Antibody substitutions against a DUF1659 protein

The target was a DUF1659 domain-containing protein from Limosilactobacillus: MVRQFKSGKIQLTMVSEAHPKGIKRTFNNVIADVEEEQITTLGHAIEALSGEQFSGANIINNDQVTFA

The starting antibody Fv, with heavy (H:) and light (L:) chains each numbered sequentially, was: VH: QVQLVQSGAEVKKPGASVKVSCKASGYTFTDYIMHWVRQAPGQGLEWMGTIEAEDGVTNYAQKFQGRVSMTRDTSTSTVYMELSSLRYEDTAVYYCARQMEIPIGPGLSEEIDALDYWGQGTLVTVSS VL: QSVLTQPASVSGSPGQSITISCTGTSSEIEDLSFVSWYQQHPGKAPKLMIYEDNKRASGVSSRFSGSKSGNTASLTISGLQAEDEADYYCFSKLDDTTFVFGGGTKLTVL

A model of the two together, with the target as the first chain:
């Protein structure tokens, strides 16, 4: 069995007055094995540009599995 | 310029299947999600499902689960929607529509919950 | 019945402002996700007008604006013109993988 990373997504949960329970902003073509500092850097950049408050993230990996 | 061109009108009998095509041009096909939306005569828009062009992953509205199949051919930049076991109430105009994405860096984009470009629509008539 | 409720019709005179609402109607929808709005003239494909509640799509007149308060999104058209006569639909995400349109609103300009 060969497992290979194909693509990744990050969903940031952003809170605002318009969305007090939060909405998800989805970012595609993210690298494998994203680290905490990379996630928080992105979250704070979005805060600065949108005026929303970053409150959490989901990391989604798409791996392909092949059988030899 | 982005363009979505759909296959021509179809007339089908109840119980048959129909396959509608949507050919994309003017953008990187594999970077986007394609939606299918239908509209019965005199009625509103009804969301049917999505297909991710890159890997073929699909999500269908519960109403169509088991009857709809969405596929794509990356070599021709074409998405297909097949609806089986057709009924009279499946008479509608069927649209493909591209999900909006905003590039934010080389190869990185934000996926926006909106449909920025639409095909011209394909009328499917189910008639005995 | 759609989980997003719109009035079936609204009307206004040229130069007036009108507002079309889109409200989540299920007890499961307490905070509506991002809403987009579409204009559809007879025989034509829908056109994206507003995305992310209040952002205008490219080339859309500033007479169109969007807002959201609680579980209700609104599309406001100011300075009504004859060409604004069309059907209008809201669109939102129900969960990570599914979407829904509102029932649609026919705008008549008298």
């Amino acid at each position: 069995m060969v497992r290979q990373f194909k693509s990744g997504k990050i969903q940031l949960t952003m809170v605002s007055e318009a969305h007090p329970k939060g909405i998800k902003r989805t970012f595609n073509n993210v690298i494998a094995d994203v680290e905490e500092e990379q996630i928080t850097t992105l979250g704070h950049a979005i805060e600065a540009l949108s005026g929303e408050q970053f409150s959490g993230a989901n990391i989604i990996n798409n791996d392909q599995v092949t059988f030899a | 310029q982005v363009q979505l061109v759909q296959s021509g009108a179809e007339v089908k009998k109840p119980g048959a299947s129909v396959k509608v095509s949507c050919k994309a041009s003017g953008y990187t096909f594999t970077d986007y999600i394609m939606h299918w939306v239908r509209q019965a005569p005199g009625q509103g828009l009804e969301w049917m499902g999505t297909i991710e062009a890159e890997d073929g992953v699909t999500n269908y509205a519960q109403k169509f689960q088991g009857r709809v199949s969405m596929t794509r051919d990356t070599s021709t930049s074409t998405v297909y929607m097949e609806l089986s076991s057709l009924r009279y109430e499946d008479t509608a105009v069927y649209y493909c529509a591209r999900q909006m994405e905003i590039p934010i860096g080389p190869g990185l984009s934000e996926e926006i919950d909106a449909l920025d470009y639409w095909g011209q629509g394909t009328l499917v008539t189910v008639s005995s | 019945q759609s989980v997003l409720t719109q009035p079936a019709s609204v009307s206004g005179s040229p130069g007036q402002s009108i507002t079309i609402s889109c409200t989540g109607t299920s007890s499961e929808i307490e905070d509506l996700s991002f809403v987009s709005w579409y204009q559809q003239h007879p025989g034509k494909a829908p056109k994206l007008m507003i995305y992310e509640d209040n952002k205008r799509a490219s080339g859309v007149s500033s007479r169109f604006s969007g807002s959201k308060s609680g579980n209700t999104a609104s599309l406001t058209i100011s300075g009504l013109q004859a060409e604004d006569e069309a059907d209008y639909y809201c669109f939102s995400k129900l969960d990570d993988t599914t979407f829904v349109f509102g029932g649609g609103t026919k705008l008549t300009v008298l």

All structures and binding effects here were predicted rather than measured, and may be mistaken.

The first trial, H:Leu108Ala/L:Asp31Thr/L:Asp53Glu/L:Asp96Leu, left predicted binding about the same. In CDR-H3, H:Leu108 had only grazed the target, as did alanine. In CDR-L1, threonine gave up the aspartate's packing against target His19 and Lys21 and its hydrogen bond to the Lys21 backbone. L:Glu53 preserved a hydrogen bond to target His19, while L:Leu96 lost a salt bridge to target Lys24. New contacts elsewhere, including H:Glu111 against target Lys9, may have compensated, but the individual effects could not be separated. The starting design remained the parent sequence, the running best on which each trial was built.

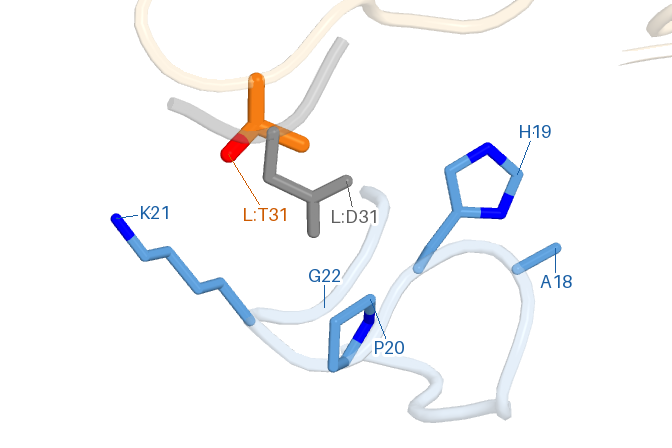
L:Asp31Thr is shown with the old side chain in gray, the new one in orange, and target residues, including His19 and Lys21, in blue. Here and below, any dashes link polar atoms that lie close in one sampled model; some don't hold up in repeat predictions, and the text doesn't count them.

The second trial, H:Val57Glu, made no appreciable difference to predicted binding. Neither valine nor glutamate made lasting contact with the target from this CDR-H2 position, so the added charge apparently had no partner. Valine stayed.

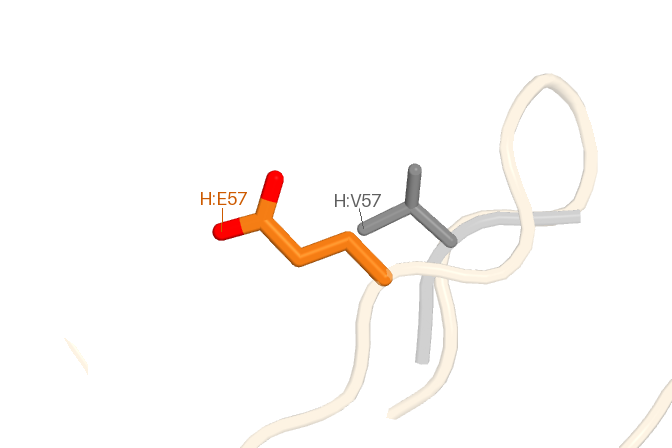
H:Val57Glu is shown, with no target residue near enough to be drawn.

Next came L:Phe34Trp, which was predicted to strengthen binding. In CDR-L1, phenylalanine had rested against target His19, Ile23 and Arg25. Tryptophan kept that packing and added a hydrogen bond to the backbone of Lys24, in a target strand. Its indole ring has an NH donor that phenylalanine lacks, which probably explained the gain. Nearby, L:Asp31 and L:Leu32 lost their hydrogen bonds to the target, and L:Lys68 switched its bond from the backbone of target Ala18 to His19. L:Trp34 entered the parent sequence.

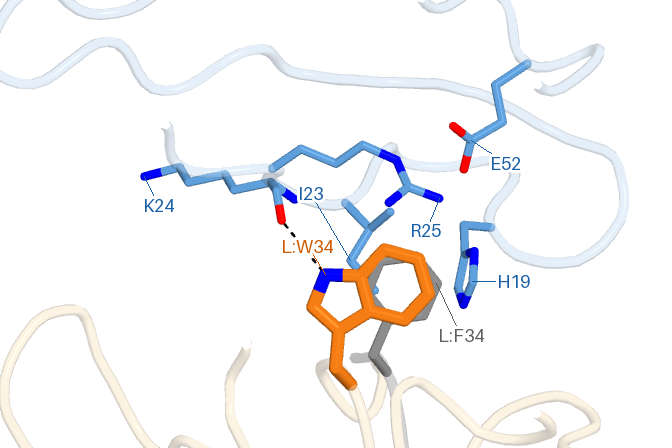
L:Phe34Trp is shown with target His19, Ile23, Lys24 and Arg25.

With L:Ser33Ala, one position earlier, predicted binding was essentially unchanged. Both side chains merely brushed target Ile23, suggesting that the serine hydroxyl did little for the interface. The substitution was not kept.

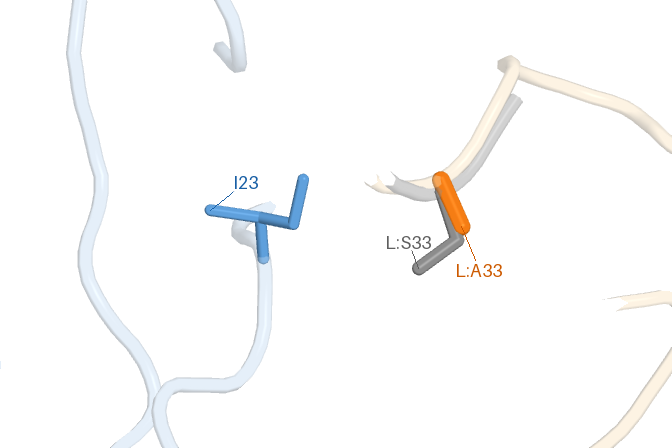
L:Ser33Ala is shown beside target Ile23.

The fifth trial, H:Ile104Asn, was computed to be unfavorable. This CDR-H3 isoleucine lay against target Phe27, and so did the asparagine. The contact therefore survived, but its chemistry changed. A polar amide is costly to remove from water and was probably a poorer partner for the aromatic ring than a hydrocarbon side chain. Isoleucine was retained.

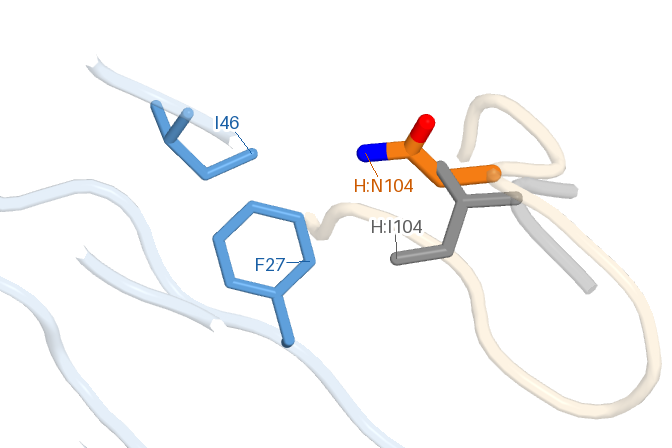
H:Ile104Asn is shown with target Phe27 and Ile46.

Further along CDR-H3, H:Ser109His was predicted to improve binding. Serine had formed a backbone-to-backbone hydrogen bond with target Asn28, and histidine did the same, with no new contact from its ring. The only addition was elsewhere, where H:Glu111 now packed against target Lys9. A subtle shift of the loop was possible, though the contacts gave no clear explanation. H:Ser109His was carried forward alongside L:Phe34Trp.

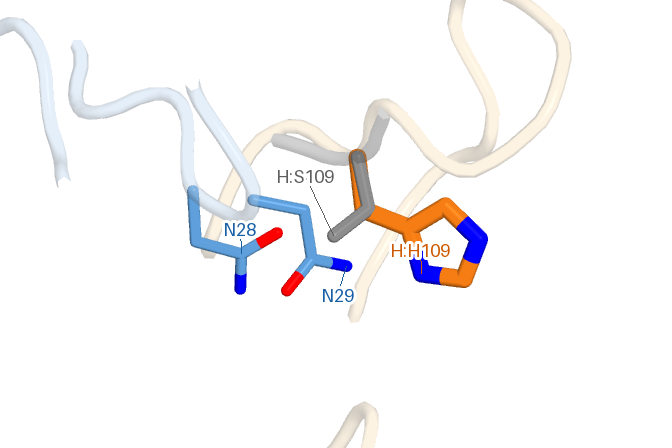
H:Ser109His is shown with target Asn28 and Asn29.

The seventh trial combined H:Met100Phe/H:Gly107Lys/H:Leu108Met/L:Ile29Val, and predicted binding was stronger. H:Leu108 had only skimmed target residues Phe27 through Val30, whereas the flexible, unbranched methionine settled against Phe27. H:Lys107 hydrogen-bonded to target Asn29 through its backbone, just as glycine had. Positions H:100 and L:29 had no persistent target contact before or after, and the backbone of H:His109 gained further hydrogen bonding to target Asn28. A closer fit of CDR-H3 was a plausible reason, but no single substitution could take the credit. All four joined the parent sequence.

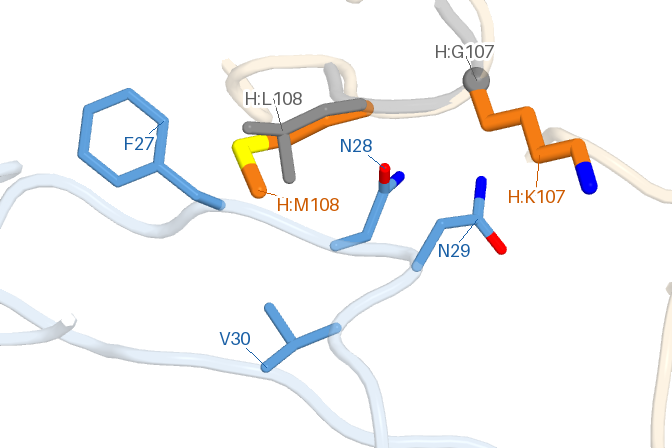
H:Leu108Met and H:Gly107Lys are shown with target Phe27, Asn28, Asn29 and Val30.

H:Val57Glu was then tried in this new background and was again computed to be neutral. Valine now lay just within reach of target Asn62, but glutamate made no more of that marginal contact. The parent sequence kept its valine.

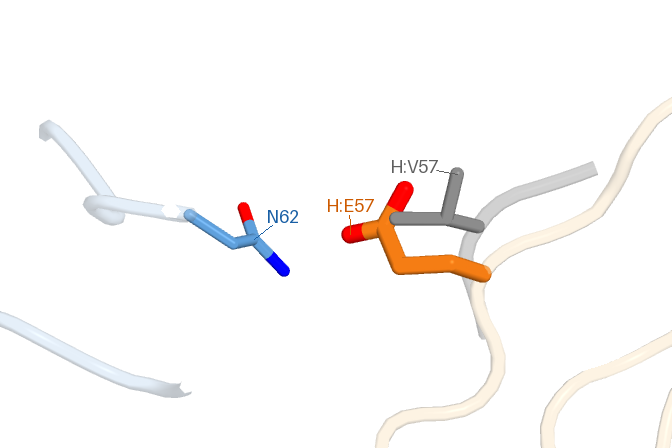
H:Val57Glu is shown near target Asn62.

The ninth trial, H:Ala53Pro/H:Gly105Ala/H:Met108Leu/L:Trp34Phe, was predicted to weaken binding. L:Phe34 still lay against target His19, Ile23 and Arg25, but the hydrogen bond to the Lys24 backbone disappeared. H:Leu108 maintained methionine's packing with target Phe27, and positions H:53 and H:105 made no sustained target contact in either form. Losing the tryptophan was a likely contributor, given its effect alone in the third trial, although adding a proline or removing a glycine can also strain a loop. None of these substitutions was adopted.

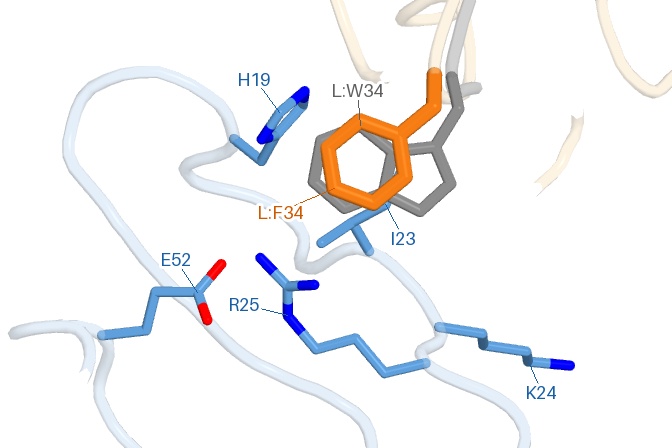
L:Trp34Phe is shown with target His19, Ile23, Lys24 and Arg25.

The reversion H:His109Ser had little effect on predicted binding. Serine preserved the backbone hydrogen bonding to target Asn28, although H:Glu111 lost its own bond to that residue. The earlier advantage of histidine thus did not reappear, perhaps because it depended on neighbors that had since changed. Histidine stayed in the parent sequence.

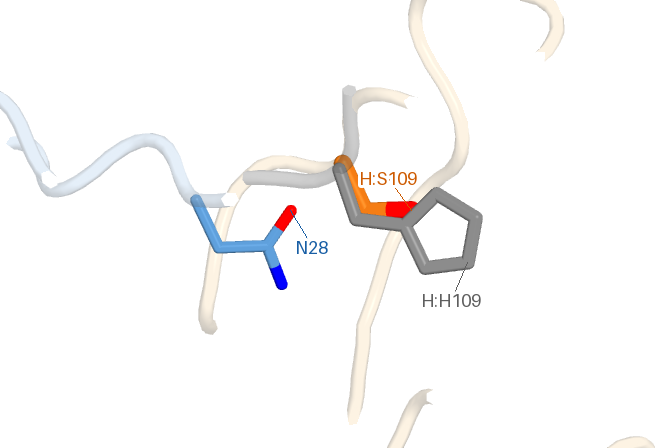
H:His109Ser is shown beside target Asn28.

In the eleventh trial, L:Asp31Ile, predicted binding held level. This CDR-L1 aspartate had engaged the target in the starting design, but by now it only glanced off target Lys21. Isoleucine made no stable contact at all. There was apparently little left to lose here, and the substitution was set aside.

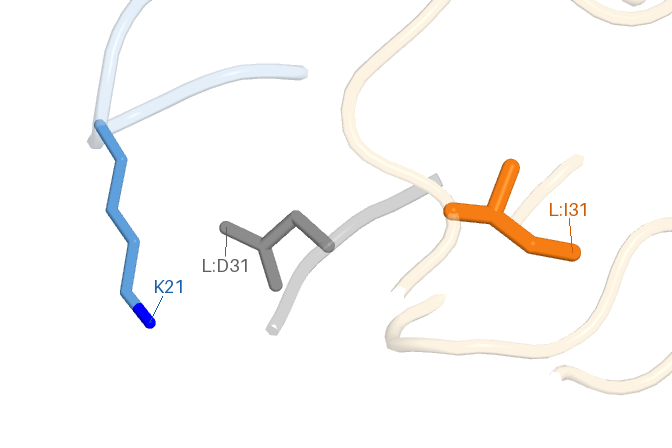
L:Asp31Ile is shown near target Lys21.

H:Met108Gln was computed to be neither favorable nor unfavorable. Glutamine abandoned methionine's contact with target Phe27, instead lying against target Asn29 and hydrogen-bonding to its backbone. A polar interaction seemed to have replaced a hydrophobic one of similar worth, suggesting that this position could use either surface. Methionine was retained.

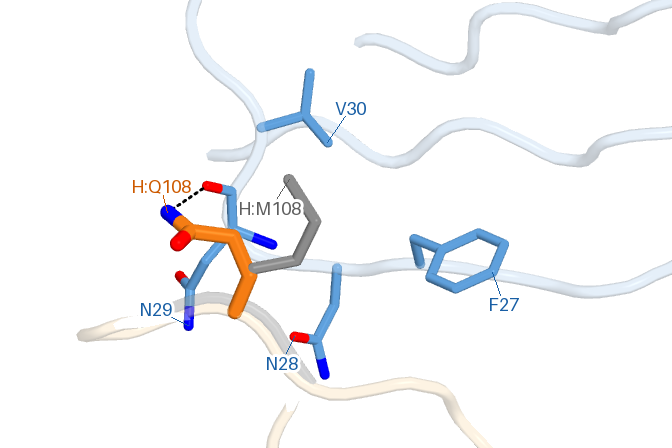
H:Met108Gln is shown with target Phe27, Asn28, Asn29 and Val30.

The thirteenth trial, L:Ser33Thr, left predicted binding much as it was. Even with an extra methyl group, threonine touched target Ile23 as lightly as serine had. Together with the alanine result, this suggested a position with little preference among small residues. Serine remained.

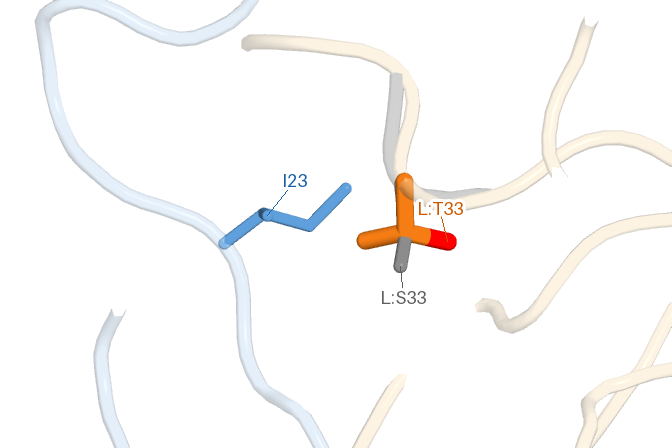
L:Ser33Thr is shown beside target Ile23.

After L:Asp31Leu, predicted binding was comparable to that of the parent sequence, which was kept. The faint contact with target Lys21 vanished, and leucine found nothing to replace it. As with isoleucine, a hydrophobic side chain seemed to offer nothing without a surface to rest on.

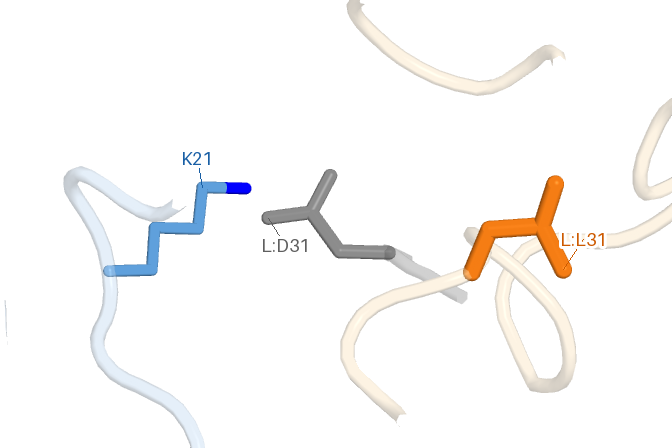
L:Asp31Leu is shown near target Lys21.

The fifteenth trial, H:Ile104Val, was predicted to leave binding about the same. Valine, one carbon smaller, still reached target Phe27. Set beside the asparagine result, this suggested that nonpolar character mattered more here than exact size. Isoleucine stayed in place.

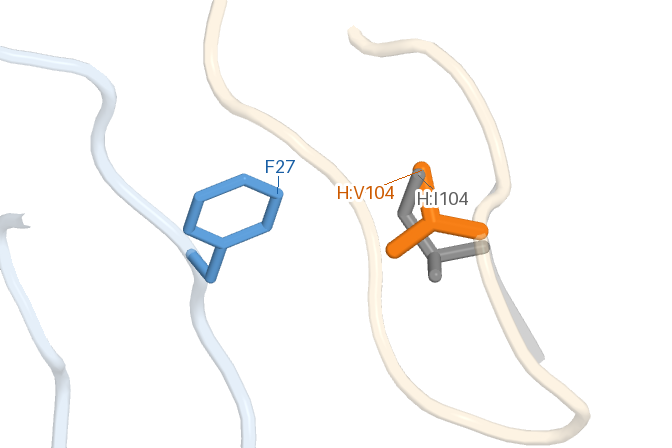
H:Ile104Val is shown with target Phe27.

H:His109Thr was predicted to impair binding. Threonine kept the backbone-to-backbone link with target Asn28 but lost the additional bond from its backbone to that residue. The changes spread: H:Asp55 lost its hydrogen bond to target Asn62, and H:Glu111 no longer packed against target Lys9 and Asn28, although H:Met108 gained contact with target Val30. Since serine and histidine were both accommodated, threonine's branching next to the backbone may have disturbed how the loop sat. It was not adopted.

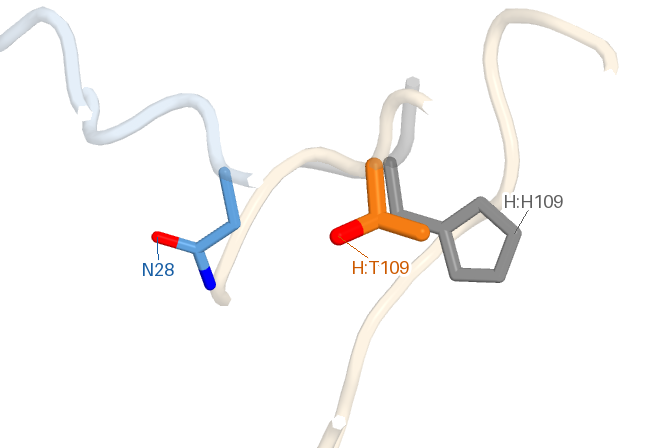
H:His109Thr is shown beside target Asn28.

With H:Glu111Arg, predicted binding was far weaker. This CDR-H3 glutamate had formed a salt bridge with target Lys9, hydrogen-bonded to Asn28, and packed against both as well as Thr26. Arginine kept the backbone pairing with target Thr26 and the packing with Thr26 and Asn28, but placed a positive charge beside Lys9. The hydrogen bond to Asn28 went too, as did some of the bonding from H:His109. New contacts, including a hydrogen bond from H:Asp31 to target Asn29, did not make up the difference. Turning attraction into repulsion was the likeliest cause, and glutamate was retained.

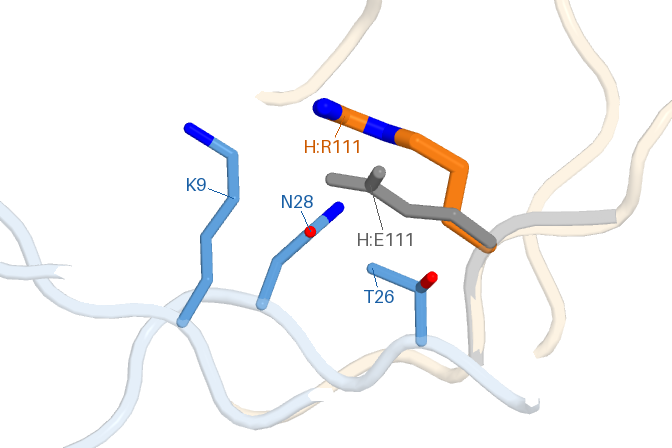
H:Glu111Arg is shown with target Lys9, Thr26 and Asn28.

The best design overall was therefore the one from the seventh trial, carrying H:Met100Phe/H:Gly107Lys/H:Leu108Met/H:Ser109His/L:Ile29Val/L:Phe34Trp. Its predicted binding was far stronger than that of the starting design, and its interface was modelled with confidence.

Its sequence was: VH: QVQLVQSGAEVKKPGASVKVSCKASGYTFTDYIMHWVRQAPGQGLEWMGTIEAEDGVTNYAQKFQGRVSMTRDTSTSTVYMELSSLRYEDTAVYYCARQFEIPIGPKMHEEIDALDYWGQGTLVTVSS VL: QSVLTQPASVSGSPGQSITISCTGTSSEVEDLSWVSWYQQHPGKAPKLMIYEDNKRASGVSSRFSGSKSGNTASLTISGLQAEDEADYYCFSKLDDTTFVFGGGTKLTVL

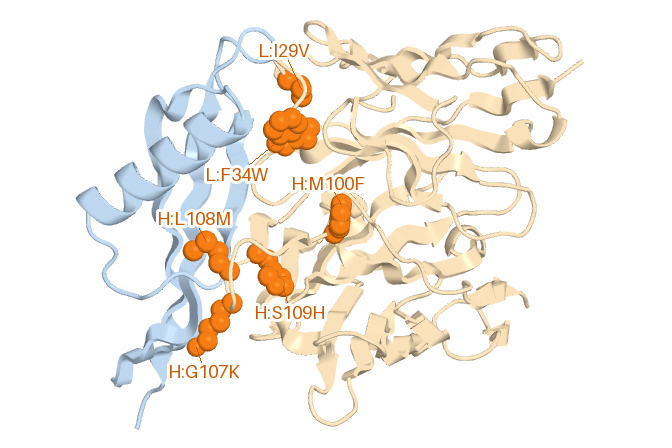
The whole final complex is shown with the target in pale blue, the binder in pale orange, and side chains that differ from the start as orange spheres.

Taken together, the predictions favored a binder that laid CDR-H3 along the target strand containing Thr26, Phe27 and Asn28, paired through the backbones of H:109 and H:111. They favored glutamate at H:111, facing target Lys9, a nonpolar isoleucine or valine at H:104, against target Phe27, and histidine at H:109, where serine did about as well in the final background. On the light chain they favored tryptophan at L:34, which combined aromatic packing with a hydrogen bond to the backbone of target Lys24.

Around this core, acidic residues met the target's basic ones: H:Glu52 paired with Lys9, H:Glu110 and L:Glu52 with Arg25, and L:Asp96 with Lys24. None was tested alone, and L:Asp96 was replaced in a combination with no net predicted cost. H:108 accepted methionine or glutamine, while the substitutions at the peripheral positions H:57, L:31 and L:33 made little difference. The predictions argued against a polar amide at H:104, threonine at H:109, giving up the indole at L:34 and, above all, a positive charge at H:111.